# Reading a nanobody interface on PilT

One arginine on a helix of the target, the PilT protein from Thermoplasmatales, meets two aspartates and a tyrosine of the starting nanobody. Every structure and outcome here is computed, not measured.

Target sequence: MTEKVVYLDSSAIIKRYVYENGSEIIRAQYHEAYMGNVLLSFNIWNIGEVIGIFDKAHRQKRITKEQLNAVMSRFSDETRRLRKIGMVRIIPLSERIIEDSWDFVIKYHIYAADALQITSALEVRCNEFYTGDERLHTVTLSSGLKSVYLG

Starting nanobody: EVQLVESGGGLVKPGGSLRLSCAASGFTIGLFIMAWFRQAPGKEREFVSAISWNGSTEYARSVKGRFTISRDNAKNSLYLQMNSLRAEDTAVYYCAAMDYLANPADSSYYDYWGQGTLVTVSS

Computed backbone of the complex, before any changes:
Amino acid sequence: MTEKVVYLDSSAIIKRYVYENGSEIIRAQYHEAYMGNVLLSFNIWNIGEVIGIFDKAHRQKRITKEQLNAVMSRFSDETRRLRKIGMVRIIPLSERIIEDSWDFVIKYHIYAADALQITSALEVRCNEFYTGDERLHTVTLSSGLKSVYLG
Amino acid sequence: EVQLVESGGGLVKPGGSLRLSCAASGFTIGLFIMAWFRQAPGKEREFVSAISWNGSTEYARSVKGRFTISRDNAKNSLYLQMNSLRAEDTAVYYCAAMDYLANPADSSYYDYWGQGTLVTVSS
């Protein structure tokens, strides 16, 4: 049985850990991963971006230091558990993935980090791409991937 | 399938103590924010206490200093130690879980609930 491959950009990953629009959709995907029905994926750059988003929320006083420590611990522990059971793939940024992204930068006039999301998603041949970023959602659709906008 | 099963309720005199347990199955308790809520007859469900992923705790003002929430990850169980019980503590007590950061006192964010265990405090 071929499980569904879901690619998550950083804005989608955040919705797992902090309640906002689209969190129910992302939570369902994580639950399906624990059931063995979904392979989650994101690239290694996403880890740094997620950490930065949590840190920014704390600097902006939207979460306390204790909440920051809790969500960072949760993100680390859950990612480790999902890797142990084989239900998340963290995509390394190979030379090929990076080089392939340059065409997307020029064609779609997007930042390199966004282009890396698309080429990482293509590398794992994802069935669905999840993002809370409307511009990235639009470009991803234009690239031939099935994209789900989380709002 | 996620299940939460409460136990330990009963009849106790004012000033007494009870320890409630909540056994969880179908998920790992340490990956959730866990809470106790209670509902007295004819009243809305109210927040009692919560424990976060990293062990941080919160308590309703009415129970702080008298109740202690704890968990045992090895037994996958949540506990509520209730001391100095009062007639006003009479209620059905519910165990609840959510797996994201939200206001722990707001019952609308909890997706998983137990069936409840009755605590009666009377002379």

That arginine is R27. Numbering runs sequentially along each chain and follows no antibody scheme. Each variant is made from, and compared with, the working design, meaning the best so far.

## CDR1, CDR3 and the target's arginines

The binder's L31, in CDR1, rests on target R74 and hydrogen-bonds to it through the backbone. D99, in CDR3, forms salt bridges with target R16 and R27 and a hydrogen bond with target H31. Does L31H with D99M weaken the interaction?

Yes, it is predicted to, and no reliable pose emerges. Losing the acid is a plausible cause, but the two changes cannot be separated.

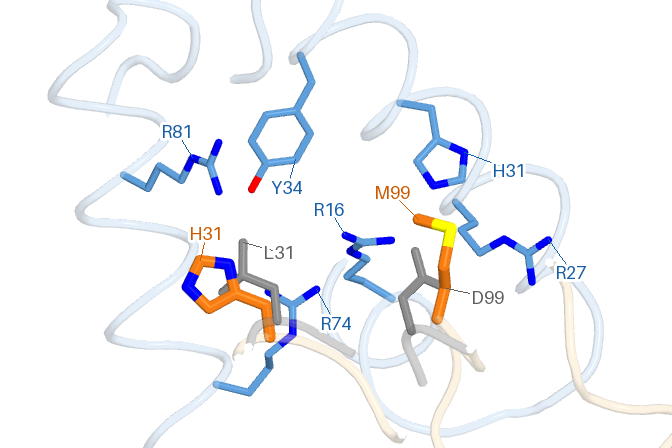
L31H and D99M are overlaid on the earlier pose near target R16, R27, H31 and R74, with old side chains gray, new ones orange and target residues blue. Only one of the repeated predictions is pictured each time, with dashes for its possible hydrogen bonds; some don't hold up in repeat predictions, and the text doesn't count them.

Next to D99, the binder's Y100 lies against target Y17, Y19 and R27. Is the variant with D99E and Y100T predicted to be the better binder?

Yes, far better, and it becomes the working design. E99 keeps the aspartate's partners and now also presses against target R16 and H31. T100 hydrogen-bonds to the target's R16 backbone and touches Y17, V18 and Y19. Binder L101 gains contact with V18, while L31 loses its hydrogen bond. A longer acid and a smaller, polar neighbor may fit well together.

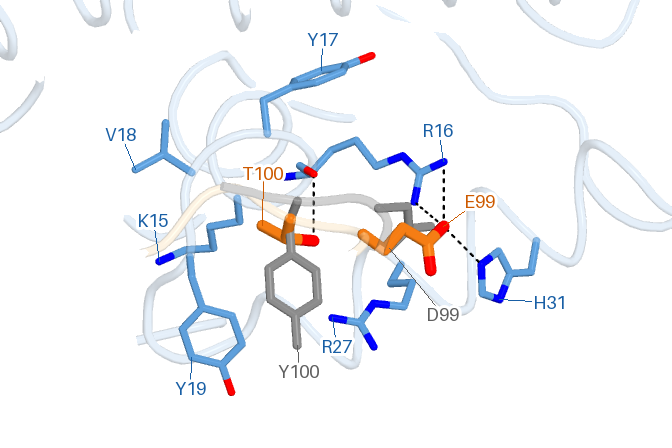
D99E and Y100T are shown with target R16, Y17, V18, Y19, R27 and H31.

## Around the target's Q67 to R74 helix

In CDR2, the binder's W53 covers target A70, V71 and R74. Does W53D weaken or strengthen the association?

It greatly weakens the predicted association, leaving the pose uncertain. Aspartate could in principle pair with R74, but it probably cannot replace a broad ring over nonpolar side chains.

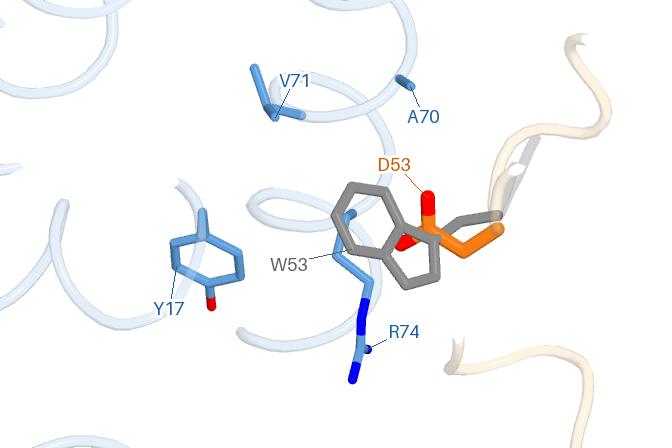
W53D is overlaid on the earlier pose beside target A70, V71 and R74.

The binder's E99 bridges target R16 and R27. L101 pairs its backbone with those of target Y17 and Y19 and touches V18, Q67 and V71. Does E99D with L101G weaken the interaction?

Yes, predicted binding falls sharply, with no dependable pose. Glycine removes a nonpolar side chain and may loosen the paired backbone, though the shorter acid could also contribute.

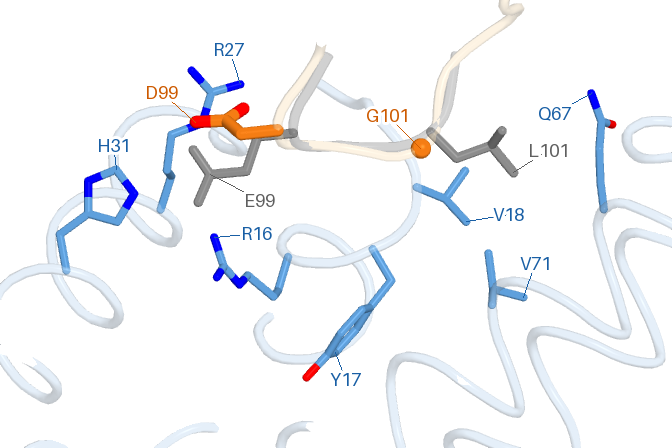
E99D and L101G are overlaid on the earlier pose among target R16, Y17, R27, Q67 and V71.

The binder's S52, in CDR2, only grazes target A70. Is the S52L variant predicted to bind better?

Yes, and L52 joins the working design. It lies against target Q67 and A70, although binder L101 loses its V18 contact. Leucine seems to reach helix surface that serine leaves uncovered.

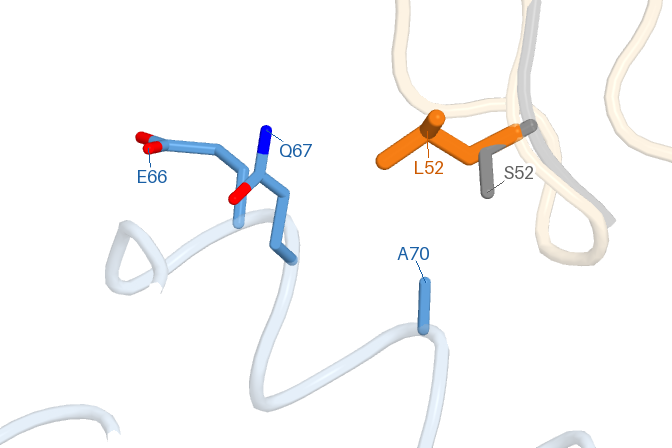
S52L is shown with target E66, Q67 and A70.

Farther along this helix, target R74 supports the binder's L31. Does L31V weaken or strengthen the association?

It does neither in the prediction, so L31 stays. Valine also rests on R74, which suggests that a smaller side chain can supply this contact.

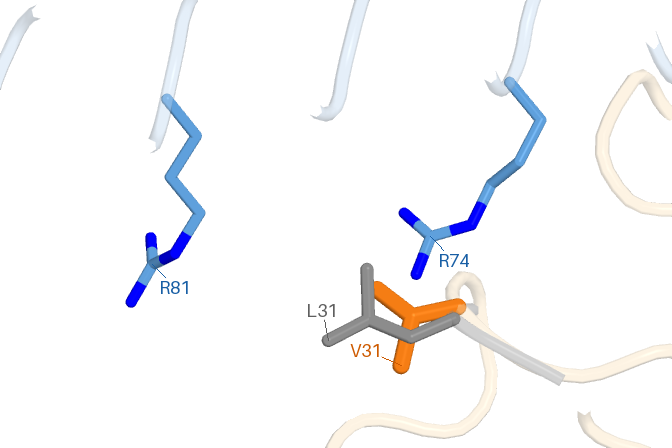
L31V is shown with target R74 and R81.

## The R16 to R27 patch and its surroundings

The binder's N54, in CDR2, touches target A70, while E99 engages target R16, R27 and H31. Does N54L with E99T weaken the interaction?

Yes, the predicted loss is large, and the binder cannot be placed with confidence. Threonine is short and cannot form salt bridges, a likely cost, but N54L may share the blame.

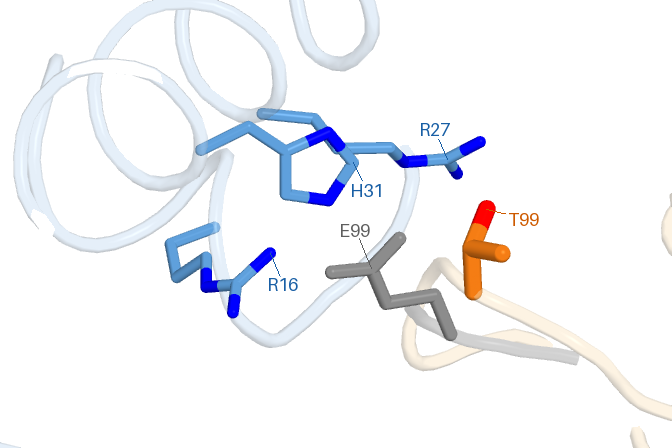
E99T is overlaid on the earlier pose near target R16, R27 and H31.

In the working design, T100 lies along target R16 to Y19 and hydrogen-bonds to R27 and the R16 backbone. Y109, also in CDR3, leans on target Y19. Is the variant with T100L and Y109F predicted to be the better binder?

No, far worse. F109 still meets Y19, but L100 touches only R16 and Y19, without threonine's hydrogen bonds. Binder L31 and E99 lose packing too. This points toward position 100 without isolating it.

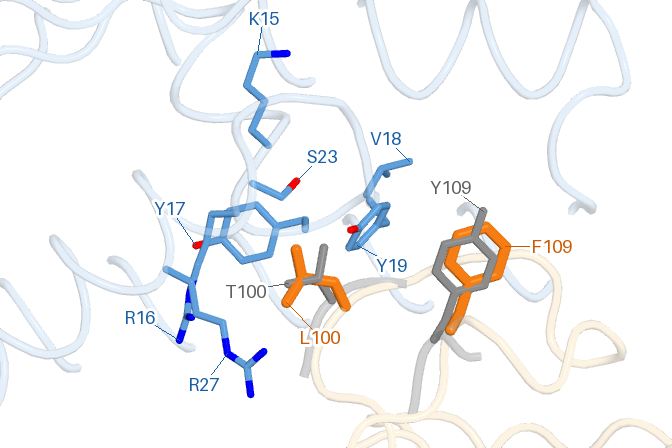
T100L and Y109F are shown with target R16, Y17, V18, Y19 and R27.

The binder's E99 and T100 both make polar contacts with target R16 and R27. Does E99Q with T100W weaken or strengthen the association?

It weakens the modelled association severely, and no trustworthy pose results. Glutamine keeps glutamate's length without its charge, and tryptophan may crowd the patch. Either could be responsible.

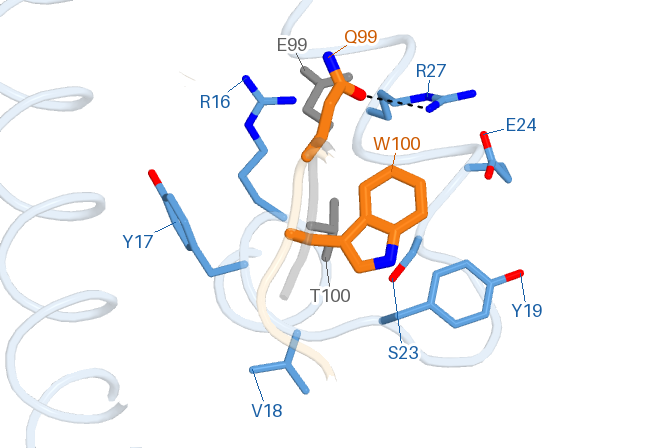
E99Q and T100W are shown with target R16, Y17, Y19 and R27.

Binder N54 sits against target A70, and E99 pairs with target R16 and R27. Does N54G with E99R weaken the interaction?

Yes, by a wide predicted margin, with the pose unresolved. An arginine facing two target arginines would probably be repelled, while glycine also gives up the side chain beside A70.

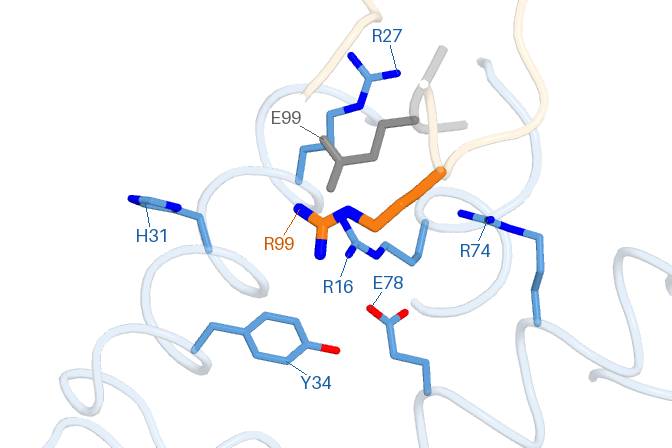
E99R is shown with target R16, R27, H31 and R74.

The binder's T100 hydrogen-bonds to the target's R16 backbone and to R27. Is the variant with T100F alone predicted to bind better?

No, worse. The ring touches target R16, Y17, Y19, S23 and R27, and binder L101 regains V18. However, threonine's hydrogen bonds disappear, and E99 loses its contacts with target H31 and its packing on R16. Added bulk apparently cannot repay those losses.

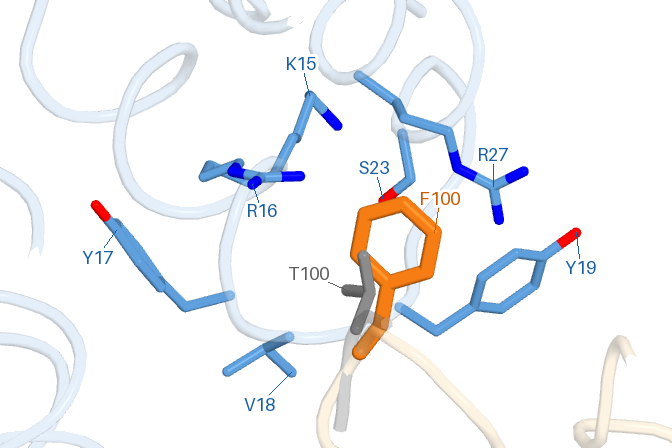
T100F is shown with target R16, Y17, Y19, S23 and R27.

## The CDR2 face and the target's Y19 loop

The binder's W53 spans target A70, V71 and R74. Does W53Y weaken or strengthen the association?

It weakens it greatly in the prediction. Tyrosine keeps A70 and R74, even adding a hydrogen bond to R74, but no longer reaches V71. As with aspartate, the loss of tryptophan's broad surface seems to matter most.

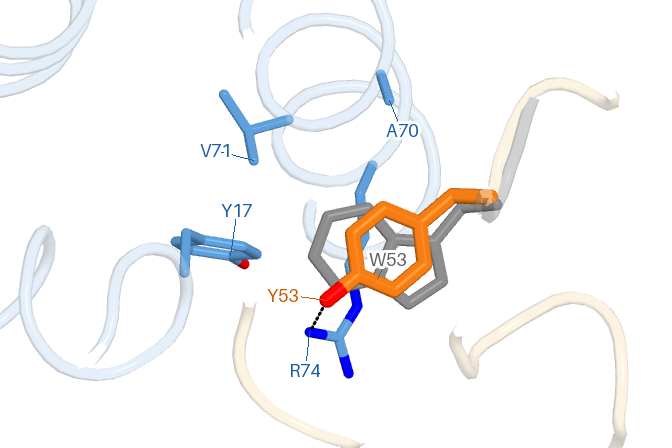
W53Y is shown with target A70, V71 and R74.

Binder S56, in CDR2, just brushes target E66. L101 pairs with the target backbone at Y17 and Y19 and lies against Q67 and V71. Does S56H with L101Q weaken the interaction?

Yes, computed binding is much poorer, and no convincing pose is found. A polar amide may suit V71 badly, though an effect of S56H cannot be excluded.

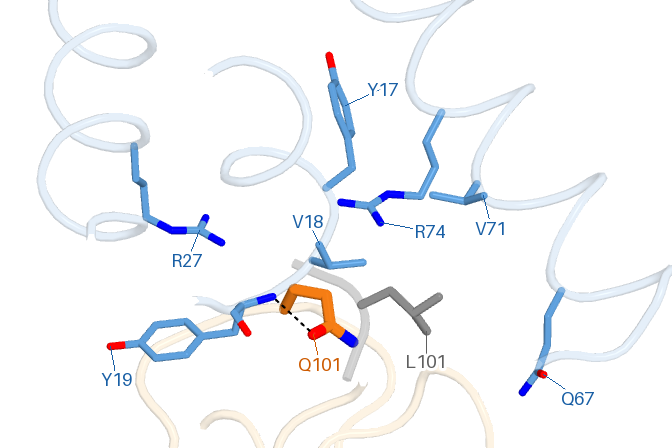
L101Q is shown with target Y17, Y19, Q67 and V71.

The binder's N54 contacts target A70, and its Y109 contacts target Y19. Is the variant with N54V and Y109Q predicted to be the better binder?

No, much worse. V54 still touches A70, whereas Q109 scarcely reaches Y19. Reduced packing on that ring is one explanation, but branched valine might also strain CDR2.

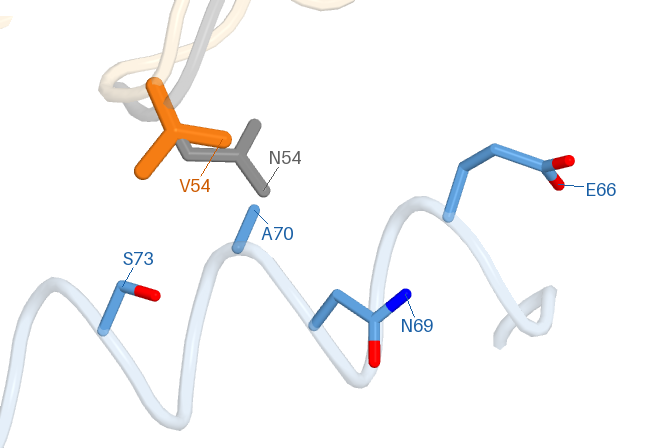
N54V is shown with target E66, N69, A70 and S73.

Binder Y109 sets its aromatic side chain against target Y19. Does Y109I weaken or strengthen the association?

Neither: predicted binding is comparable, and the working design keeps Y109. Isoleucine maintains the Y19 contact, although binder T100 loses its hydrogen bond to target R27. Nonpolar bulk appears sufficient here without a ring.

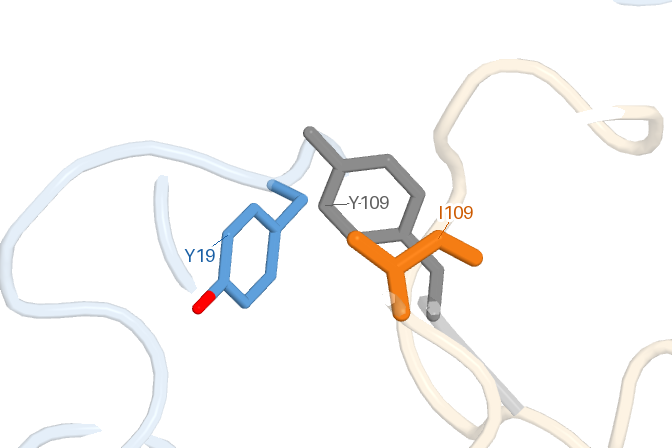
Y109I is shown with target Y19.

## Contacts at Q67, R74 and Y19

The binder's L52 covers target Q67 and A70. Does L52N weaken the interaction?

Yes, it is predicted to. Asparagine retains only A70, and binder E58 loses a hydrogen bond to Q67. Together with serine's result, this suggests a preference for a sizeable nonpolar side chain.

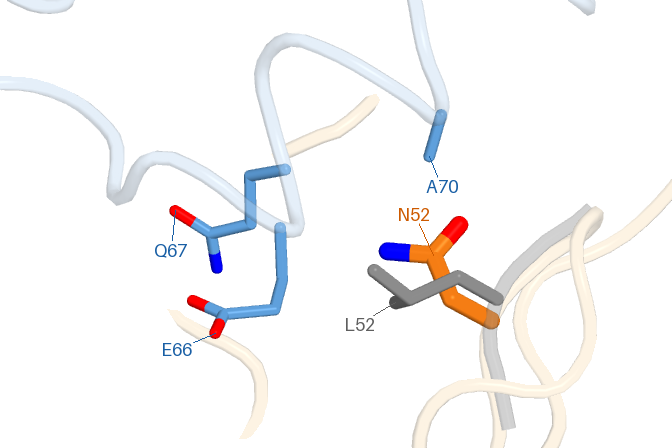
L52N is shown with target E66, Q67 and A70.

Binder L31 lies against target R74. Is the L31I variant predicted to bind better?

No, far worse. Isoleucine makes only glancing contact with target R74 and R81. Valine branches at the same carbon and is tolerated, so branching alone is no explanation, and the contacts do not account for so large a drop.

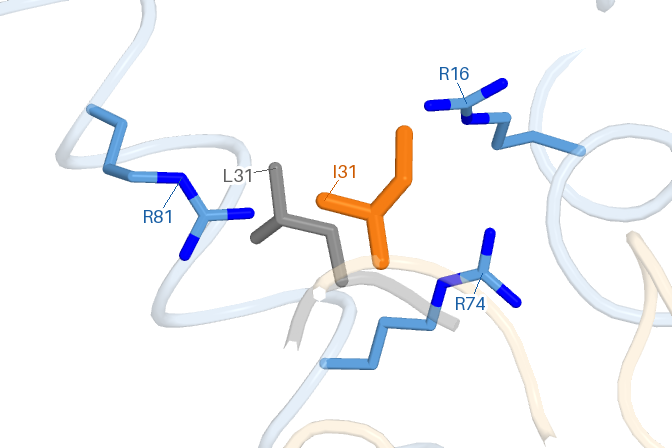
L31I is shown with target R16, R74 and R81.

In CDR3, the binder's P104 skims target Q67, and Y109 rests on target Y19. Does P104L with Y109F weaken or strengthen the association?

It strengthens the predicted association, and both changes are kept. L104 still only skims Q67 and F109 still rests on Y19, so the contacts do not explain the gain, and neither change can take sole credit.

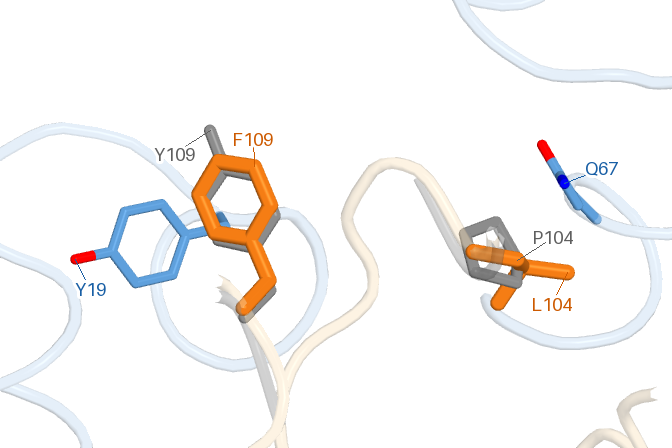
P104L and Y109F are shown with target Y19 and Q67.

## The whole interface

The top-ranked design carries S52L, D99E, Y100T, P104L and Y109F. It has a confidently modelled interface and is predicted to bind far better than the start.

Its sequence: EVQLVESGGGLVKPGGSLRLSCAASGFTIGLFIMAWFRQAPGKEREFVSAILWNGSTEYARSVKGRFTISRDNAKNSLYLQMNSLRAEDTAVYYCAAMETLANLADSSFYDYWGQGTLVTVSS

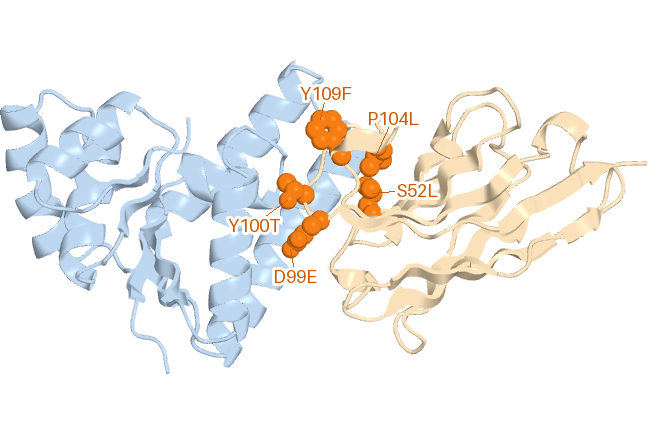
The final complex shows the target in pale blue and the binder in pale orange, with side chains that differ from the start as orange spheres.

In CDR3, the predictions favor acids facing the target's arginines: E99 for R16 and R27, supported by the unvaried D111 at R27. They favor small, hydrogen-bonding T100 beside the target backbone, L101 against Q67 and V71, and an aromatic or bulky nonpolar residue at 109 against Y19. The evidence for positions 99, 101 and 104 comes only from paired changes.

Along the target's Q67 to R74 helix, they favor nonpolar L52, the full ring of W53, and leucine or valine at binder position 31. Keeping N54 is prudent, although it is never changed alone. They disfavor a neutral or positive residue at 99, bulk at 100, glycine or glutamine at 101, small polar residues at 52, aspartate or tyrosine at 53, and isoleucine at 31.